Design review of an antibody Fv against a Microviridae nonstructural protein

The target is a nonstructural protein from Microviridae sp., possibly one domain of it: MGVHAPSSSIKGHNMTNQMYSIYDEIIQTYNLPFTAINDADAMRMFYNASLNEDTTLHKSPTDFTLYYVAEYNSDTGSYNNITPPKQIIKLTSLNQQNQINE

The starting Fv, numbered sequentially along each chain: VH: EVQLQQSGADLVKPGASVKLSCTASGFTLTRYNTHWVKQRPEQGLEWIGRIISYDGKTKYDPKFQGKATITTDTSSNTAYLQLSSLTSEDTAVYYCASSPAVLGIPFLYWGQGTSVTVSS VL: DIQMTQSPASLSASVGETVTITCRASGNVGNNLAWYQQKQGKSPQLLVYSASNLADGVPSRFSGSGSGTQYSLKINSLQPEDFGSYYCQHYYSSPYTFGGGTKLEIK

Predicted complex (target, then binder):
């Protein structure tokens, strides 16, 4: 399988999904993973979840950090773990960036 | 295996109350917010309300204020929906659903539904 | 409270066709939008969250898009198992209202 296929010859879905998890610093546990297109998309999801008063991100923002944990290849069905997980951003840092612009 | 098991079907009279249950296995309700959803025959989905895992606070759609009461019992890993002053408009299937409390991804796990029939 | 307006309410299509279902929110939901599939007699199942992210196990012929107040679910190359009802829902803030639903039937 090549690393690139032209659009006219692409068979099935051809995107690799990046997988992220929110780490709880207090209980030292990764939460259920979710997919995003890239780091920026994952950060947007992380921030938007923190705006919802029903989430623990909203109530305890100091406790949470976003990590990149795996890739999922939709063409092969395989996962490639990122070892160790790559820290993307702490929620408090992300909130500070966005509050200046809100 | 992760699942939400709901109580069996109920046939009840107008004016009565019913209490539906939703028991989680494979995960604990303390890390999820529990939601309840109504679906009348051949109709769409209506969000009833939810209970927050970490503080037990509830919120309801205004249409269900005074009609629905959501509670949990963490010792039995069970959530409840009580419906009061039943009328024929309450005849429906009722679903429980769980959303991870941290990320807030909606309704990742769904129960199988409980049919409530209100007949005069 | 944010209301969701979903269209069309019903849709007839053939296997192999591509269809699009739309959902309009009465206020900006910040991509806190989900799509569910409900097959006859079954519980709803999550298809898409965060407007465009496929839930685990969902075929790639499904795609979600949109931002702000306008969102769409597209199903490419319909398969027999895709017929059923579809609902959008926002989860920006309580109450987490659903769209009215779209019943997708075999033509």
């Amino acid at each position: 399988m090549g690393v690139h296929a032209p659009s006219s010859s692409i068979k099935g879905h051809n995107m690799t999904n990046q997988m992220y998890s929110i780490y709880d610093e207090i209980i030292q546990t990764y939460n259920l993973p979710f997919t995003a297109i890239n780091d920026a998309d994952a950060m947007r999801m992380f921030y938007n979840a923190s705006l919802n008063e029903d989430t623990t991100l909203h109530k305890s923002p100091t406790d949470f950090t976003l990590y990149y944990v795996a890739e999922y290849n939709s063409d092969t069905g395989s996962y490639n773990n990122i070892t160790p997980p790559k820290q993307i951003i702490k929620l408090t840092s992300l909130n500070q960036q966005n509050q200046i612009n809100e | 295996e992760v699942q939400l098991q709901q109580s069996g079907a109920d046939l009840v009279k107008p004016g009565a109350s019913v209490k539906l249950s939703c028991t989680a296995s494979g995960f604990t309700l303390t890390r999820y917010n529990t939601h309840w959803v109504k679906q009348r025959p051949e109709q769409g989905l209506e969000w009833i309300g939810r209970i927050i895992s970490y503080d037990g606070k509830t919120k309801y759609d205004p249409k269900f204020q005074g009609k629905a009461t959501i509670t949990t019992d963490t010792s039995s890993n069970t959530a409840y929906l009580q419906l009061s002053s039943l009328t024929s408009e309450d005849t429906a299937v009722y679903y429980c659903a769980s959303s991870p409390a941290v990320l807030g991804i909606p309704f990742l796990y769904w129960g199988q539904g409980t049919s409530v029939t209100v007949s005069s | 409270d944010i209301q969701m307006t979903q269209s069309p309410a019903s849709l007839s299509a053939s296997v192999g066709e591509t269809v699009t279902i739309t959902c309009r929110a009465s206020g900006n939901v910040g991509n806190n939008l989900a799509w569910y599939q409900q097959k006859q007699g079954k519980s709803p199942q999550l298809l898409v969250y965060s407007a465009s992210n496929l839930a685990d196990g969902v075929p790639s012929r499904f795609s979600g898009s949109g931002s702000g107040t306008q969102y769409s679910l597209k199903i490419n190359s319909l398969q027999p198992e895709d017929f059923g009802s579809y609902y959008c829902q926002h989860y920006y803030s309580s109450p987490y209202t659903f769209g009215g639903g779209t019943k997708l039937e075999i033509k």

Nothing here is measured, and every structure and binding effect is a computed prediction.

The first step is Gly30Asp in light-chain CDR-L1, and the predicted verdict is an impaired binder. Gly30 hydrogen-bonds through its backbone to Asn48 in a target helix. The variant cannot be placed reliably, so the cause is uncertain, though a charged side chain may suit this spot poorly.

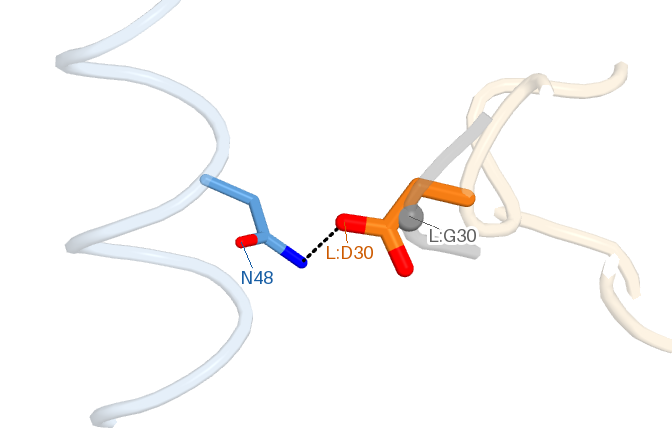
Light-chain Gly30Asp near target Asn48, with the old side chain gray, the new one orange and target residues blue. Dashes in these pictures mark polar contacts in a single prediction; the text counts only contacts that most of the models share.

Next, heavy-chain Tyr54Lys/light-chain Tyr49Gly is compared with the parent sequence, the best design so far, and predicted binding favors the parent. Tyr54 in CDR-H2 lies against target Thr56 and Lys59, while framework Tyr49 covers target Met45 and hydrogen-bonds to the Thr35 backbone. Both rings are removed, but with no dependable model of the complex, neither mutation can be singled out.

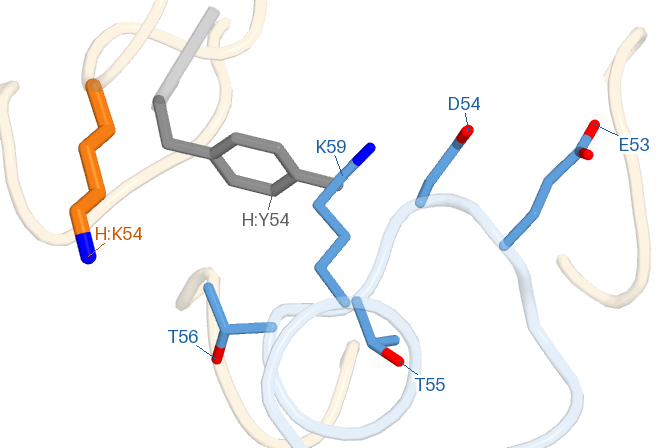
Heavy-chain Tyr54Lys with target Asp54, Thr56 and Lys59.

With light-chain Tyr49Met alone, the interface is predicted to bind about as well as before. Methionine keeps neither the hydrogen bond to target Thr35 nor steady contact with Met45, which suggests that these interactions contribute little. The parent sequence stays.

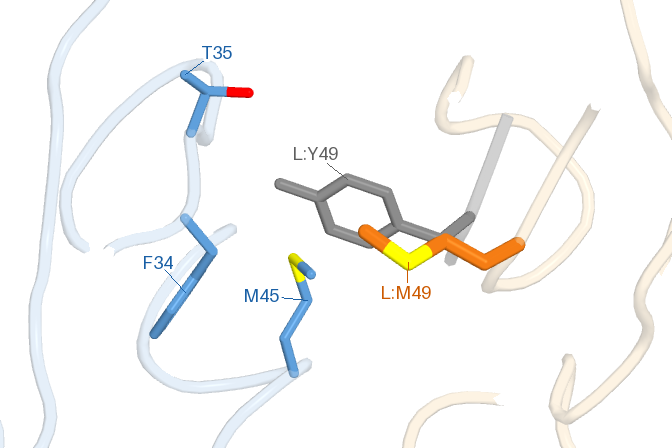
Light-chain Tyr49Met with target Phe34, Thr35 and Met45.

The computed binding call for heavy-chain Arg50Tyr/Ala101Ile is a loss. Arg50 in CDR-H2 forms a salt bridge with Asp54 in a target loop, and Ala101 in CDR-H3 shares a backbone hydrogen bond with target Thr56. The variant's position is uncertain. Either the missing positive charge or the added branched bulk could be responsible.

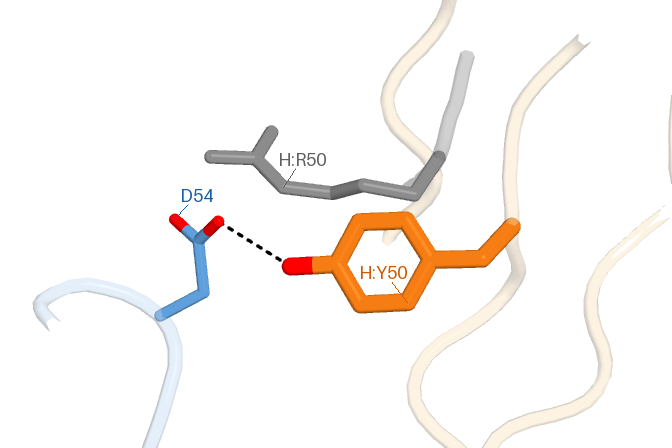
Heavy-chain Arg50Tyr beside target Asp54.

Light-chain Gly30Leu/Ser50Asp is judged an impaired binder in the prediction. In the parent sequence, Gly30 bonds to target Asn48 and Ser50 of CDR-L2 rests against Met45. No trustworthy arrangement emerges for the variant. A carboxylate beside a nonpolar methionine is a plausible liability, although the leucine may also contribute.

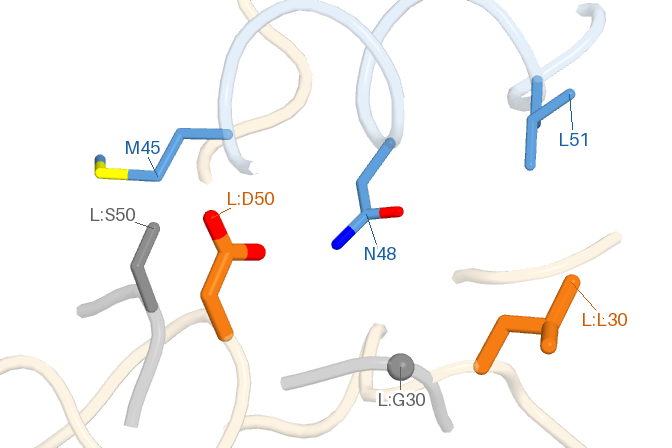
Light-chain Gly30Leu/Ser50Asp with target Met45, Asn48 and Leu51.

For heavy-chain Leu103Met/light-chain Gly30Phe versus the parent sequence, the predicted advantage goes to the variant. Met103 in CDR-H3 sits against the target's strand residues Ile22 and Phe34, as leucine did. Phe30 only grazes target Asn48 in this model, where glycine made a backbone hydrogen bond. A flexible methionine may fit the hydrophobic surface better, but the contacts do not explain the gain or show which mutation supplies it. Both are carried forward.

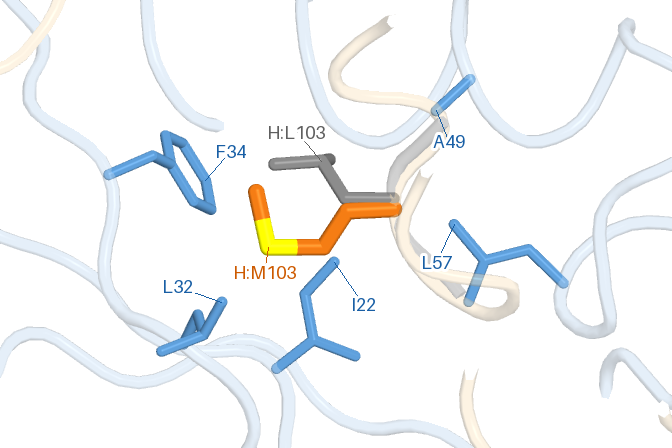
Heavy-chain Leu103Met with target Ile22, Phe34, Ala49 and Leu57.

With heavy-chain Gly104Lys, the interface is expected to bind much worse. This CDR-H3 glycine just brushes target Thr55, and the lysine variant cannot be positioned with confidence. There may be no room for a long, charged side chain, or the loop may need glycine's backbone freedom.

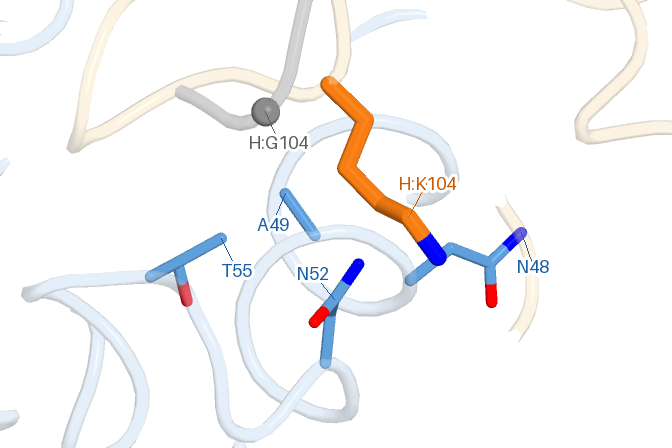
Heavy-chain Gly104Lys with target Asn48, Ala49, Asn52 and Thr55.

The predicted call for heavy-chain Lys59Tyr is a large loss. This CDR-H2 lysine makes only glancing contact with target Glu53, and the tyrosine variant yields no reliable complex. Charge acts beyond direct contact, so the lysine may help by complementing the acidic loop that holds target Glu53 and Asp54.

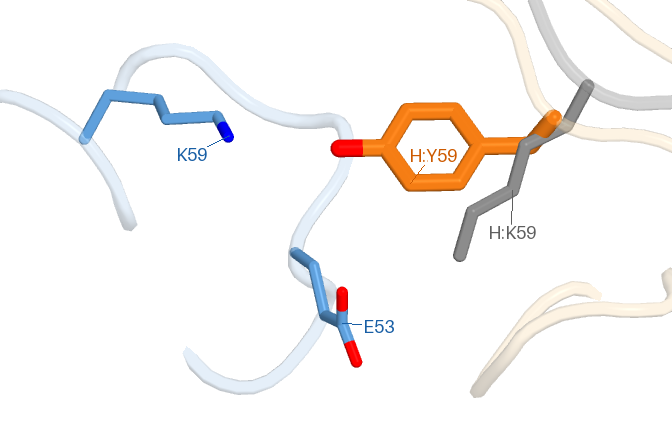
Heavy-chain Lys59Tyr with target Glu53 and the target's own Lys59.

Light-chain Tyr92Leu earns a predicted verdict of improved binder. The CDR-L3 tyrosine only skims target Asn52, whereas leucine settles against Leu51 on the target helix. Pairing two aliphatic side chains probably buries nonpolar surface that the ring did not. This variant becomes the parent sequence.

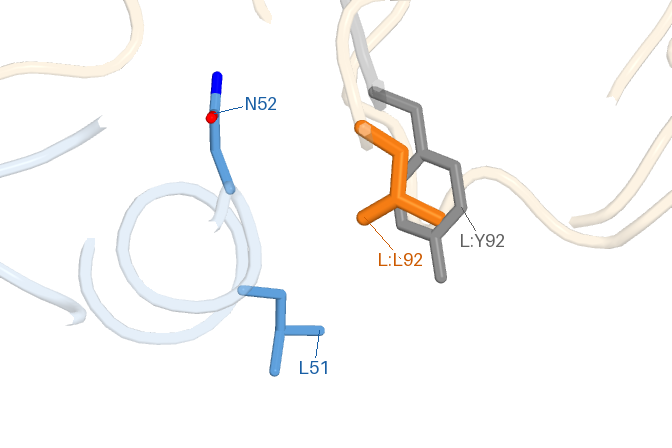
Light-chain Tyr92Leu with target Leu51 and Asn52.

Heavy-chain Ile52Asn against the parent sequence gives the parent a wide advantage in modelled binding. Ile52 in CDR-H2 rests against target Asp54, while asparagine makes only marginal contact with target Asp54 and Lys59. Hydrogen bonds also disappear from heavy-chain Asn33 to the target Asp54 backbone and from light-chain Tyr96 to target Asn52. The isoleucine seems to brace the target loop so that neighboring polar groups line up.

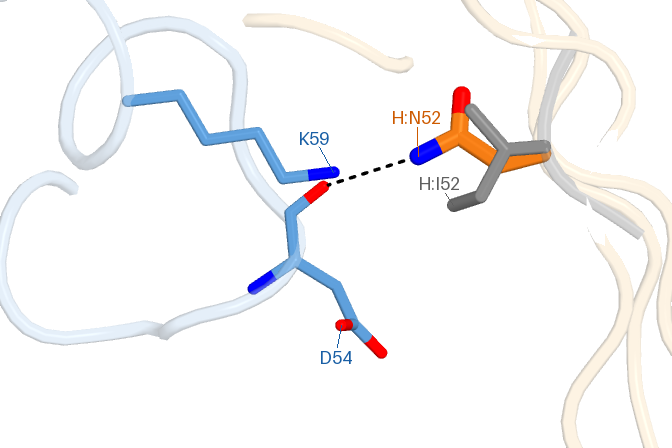
Heavy-chain Ile52Asn with target Asp54 and Lys59, the old binder laid onto the new pose.

For light-chain Asn32Val/Ser50Asp, the interface is predicted to bind far worse. Asn32 in CDR-L1 hydrogen-bonds to the backbone of target Asn48, which valine's side chain cannot do. Ser50 is by now only lightly in contact with target Met45, and aspartate merely grazes Met45 and Asn48. Light-chain Phe30, which lies against target Leu51 in the current parent, loses that contact. Both variants carrying Ser50Asp fare worse, but neither isolates it.

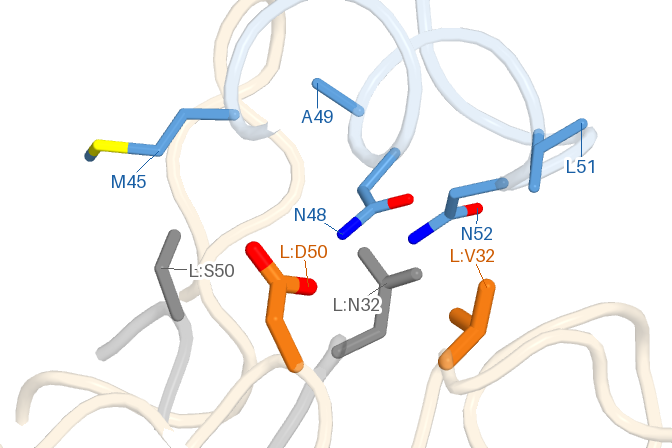
Light-chain Asn32Val/Ser50Asp with target Met45, Asn48 and Leu51.

The computed call for light-chain Tyr91Val/Leu92Phe is a large loss. Val91 keeps the backbone hydrogen bond to target Asn52, and Phe92 still meets Leu51, so the contacts leave this result unexplained. The Tyr91 ring may support the shape of CDR-L3, or position 92 may prefer leucine to an aromatic residue.

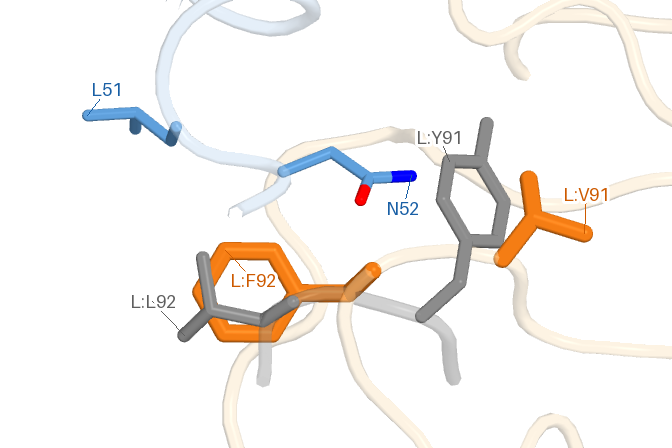
Light-chain Tyr91Val/Leu92Phe with target Leu51 and Asn52.

Heavy-chain Ala101Pro comes out as an impaired binder in the prediction. The backbone hydrogen bond to target Thr56 survives, but nearby heavy-chain Met103 loses contact with target Ile22. Proline's ring may shift CDR-H3 on the hydrophobic surface. Together with the earlier isoleucine variant, this hints that position 101 is best kept small.

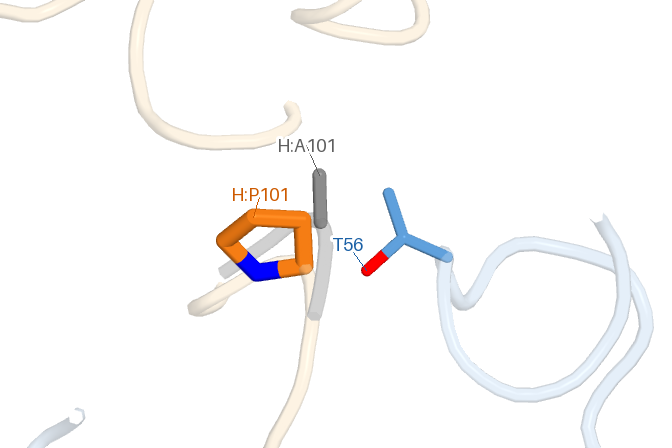
Heavy-chain Ala101Pro beside target Thr56.

Between heavy-chain Pro100Asp and the parent sequence, predicted binding favors the variant. Neither residue makes lasting contact with the target, yet heavy-chain Met103 now also reaches Ala49 on the target helix. The effect is probably indirect, with the replacement of proline letting CDR-H3 seat more fully. The mutation is carried forward.

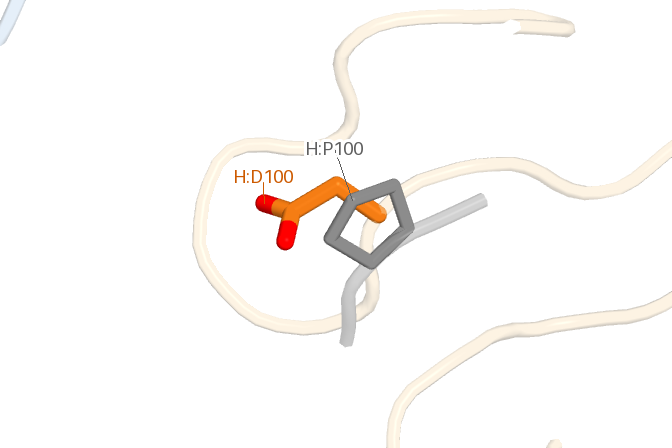
Heavy-chain Pro100Asp, with no target residue close enough to be drawn.

With heavy-chain Arg50Tyr/Tyr54Ser, the interface binds worse in the model. Tyr50 trades the salt bridge to target Asp54 for a hydrogen bond and close contact, and heavy-chain Lys59 forms a salt bridge there instead. Ser54 gives up the tyrosine's contact with target Thr56, while heavy-chain Asn33 and Ile52 both lose their hold on target Asp54. The new interactions apparently do not make up for the old, though the two mutations cannot be separated.

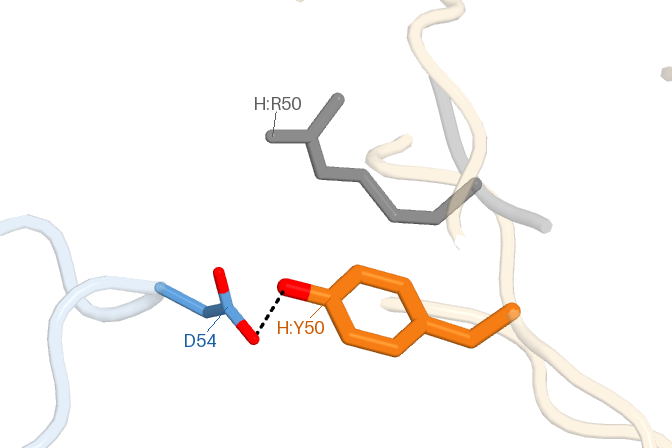
Heavy-chain Arg50Tyr with target Asp54.

The predicted binding call for light-chain Ser94Ala is essentially no change. The CDR-L3 serine is only at the fringe of target Asp54, and alanine makes no consistent contact, so the hydroxyl appears dispensable. The parent sequence is retained.

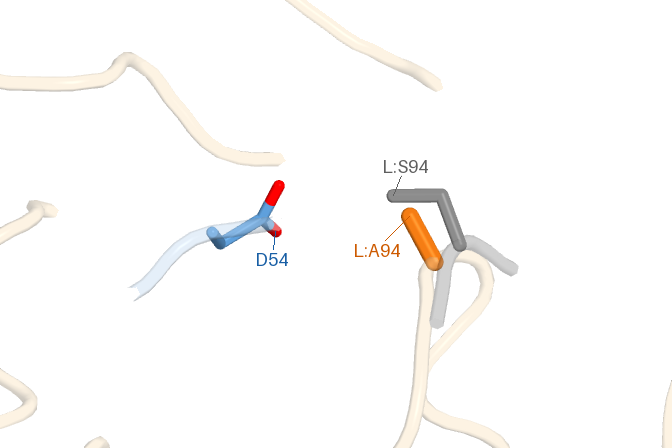
Light-chain Ser94Ala near target Asp54.

The best design combines heavy-chain Pro100Asp/Leu103Met with light-chain Gly30Phe/Tyr92Leu. It is predicted to bind far better than the starting Fv, with moderate confidence in the modelled interface.

Its sequence is: VH: EVQLQQSGADLVKPGASVKLSCTASGFTLTRYNTHWVKQRPEQGLEWIGRIISYDGKTKYDPKFQGKATITTDTSSNTAYLQLSSLTSEDTAVYYCASSDAVMGIPFLYWGQGTSVTVSS VL: DIQMTQSPASLSASVGETVTITCRASGNVFNNLAWYQQKQGKSPQLLVYSASNLADGVPSRFSGSGSGTQYSLKINSLQPEDFGSYYCQHYLSSPYTFGGGTKLEIK

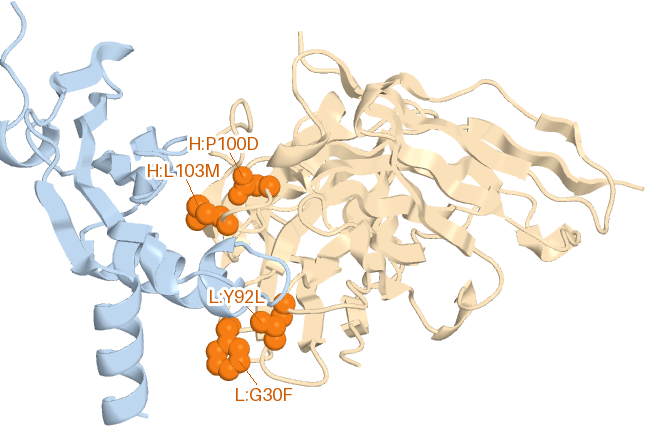
The whole final complex, with the target pale blue, the binder pale orange and side chains that differ from the start as orange spheres.

Against this target, the predictions favor nonpolar side chains in CDR-H3, with heavy-chain Val102 against target Asn31, Leu57 and Phe64, and Met103 against Ile22, Phe34 and Ala49. Around them, they favor heavy-chain Asp100 over proline, a small Ala101 bonded to the target Thr56 backbone, and glycine at 104.

The target's acidic loop appears to want positive charge and well-placed hydrogen bonds. Heavy-chain Arg50, Asn33 and Ile52 surround target Asp54, with heavy-chain Lys59 nearby and Tyr54 against target Thr56. Light-chain Tyr96 bonds to target Asn52 and Asp54, and the light-chain Tyr91 backbone to Asn52. Along the neighboring helix, the favored arrangement has hydrophobic light-chain Phe30 and Leu92 on target Leu51, with the Phe30 backbone and polar Asn32 bonding to target Asn48. Light-chain Asn53 meets target Met45 and the Thr35 backbone, while light-chain positions 49 and 94 tolerate methionine and alanine, respectively.

The predictions argue most strongly against heavy-chain Gly104Lys, Lys59Tyr and Ile52Asn, and also against heavy-chain Ala101Pro and light-chain Gly30Asp. Replacing heavy-chain Arg50 or Tyr54, or light-chain Asn32, Ser50, Tyr91 or Leu92, also looks risky, although that evidence comes only from paired mutations.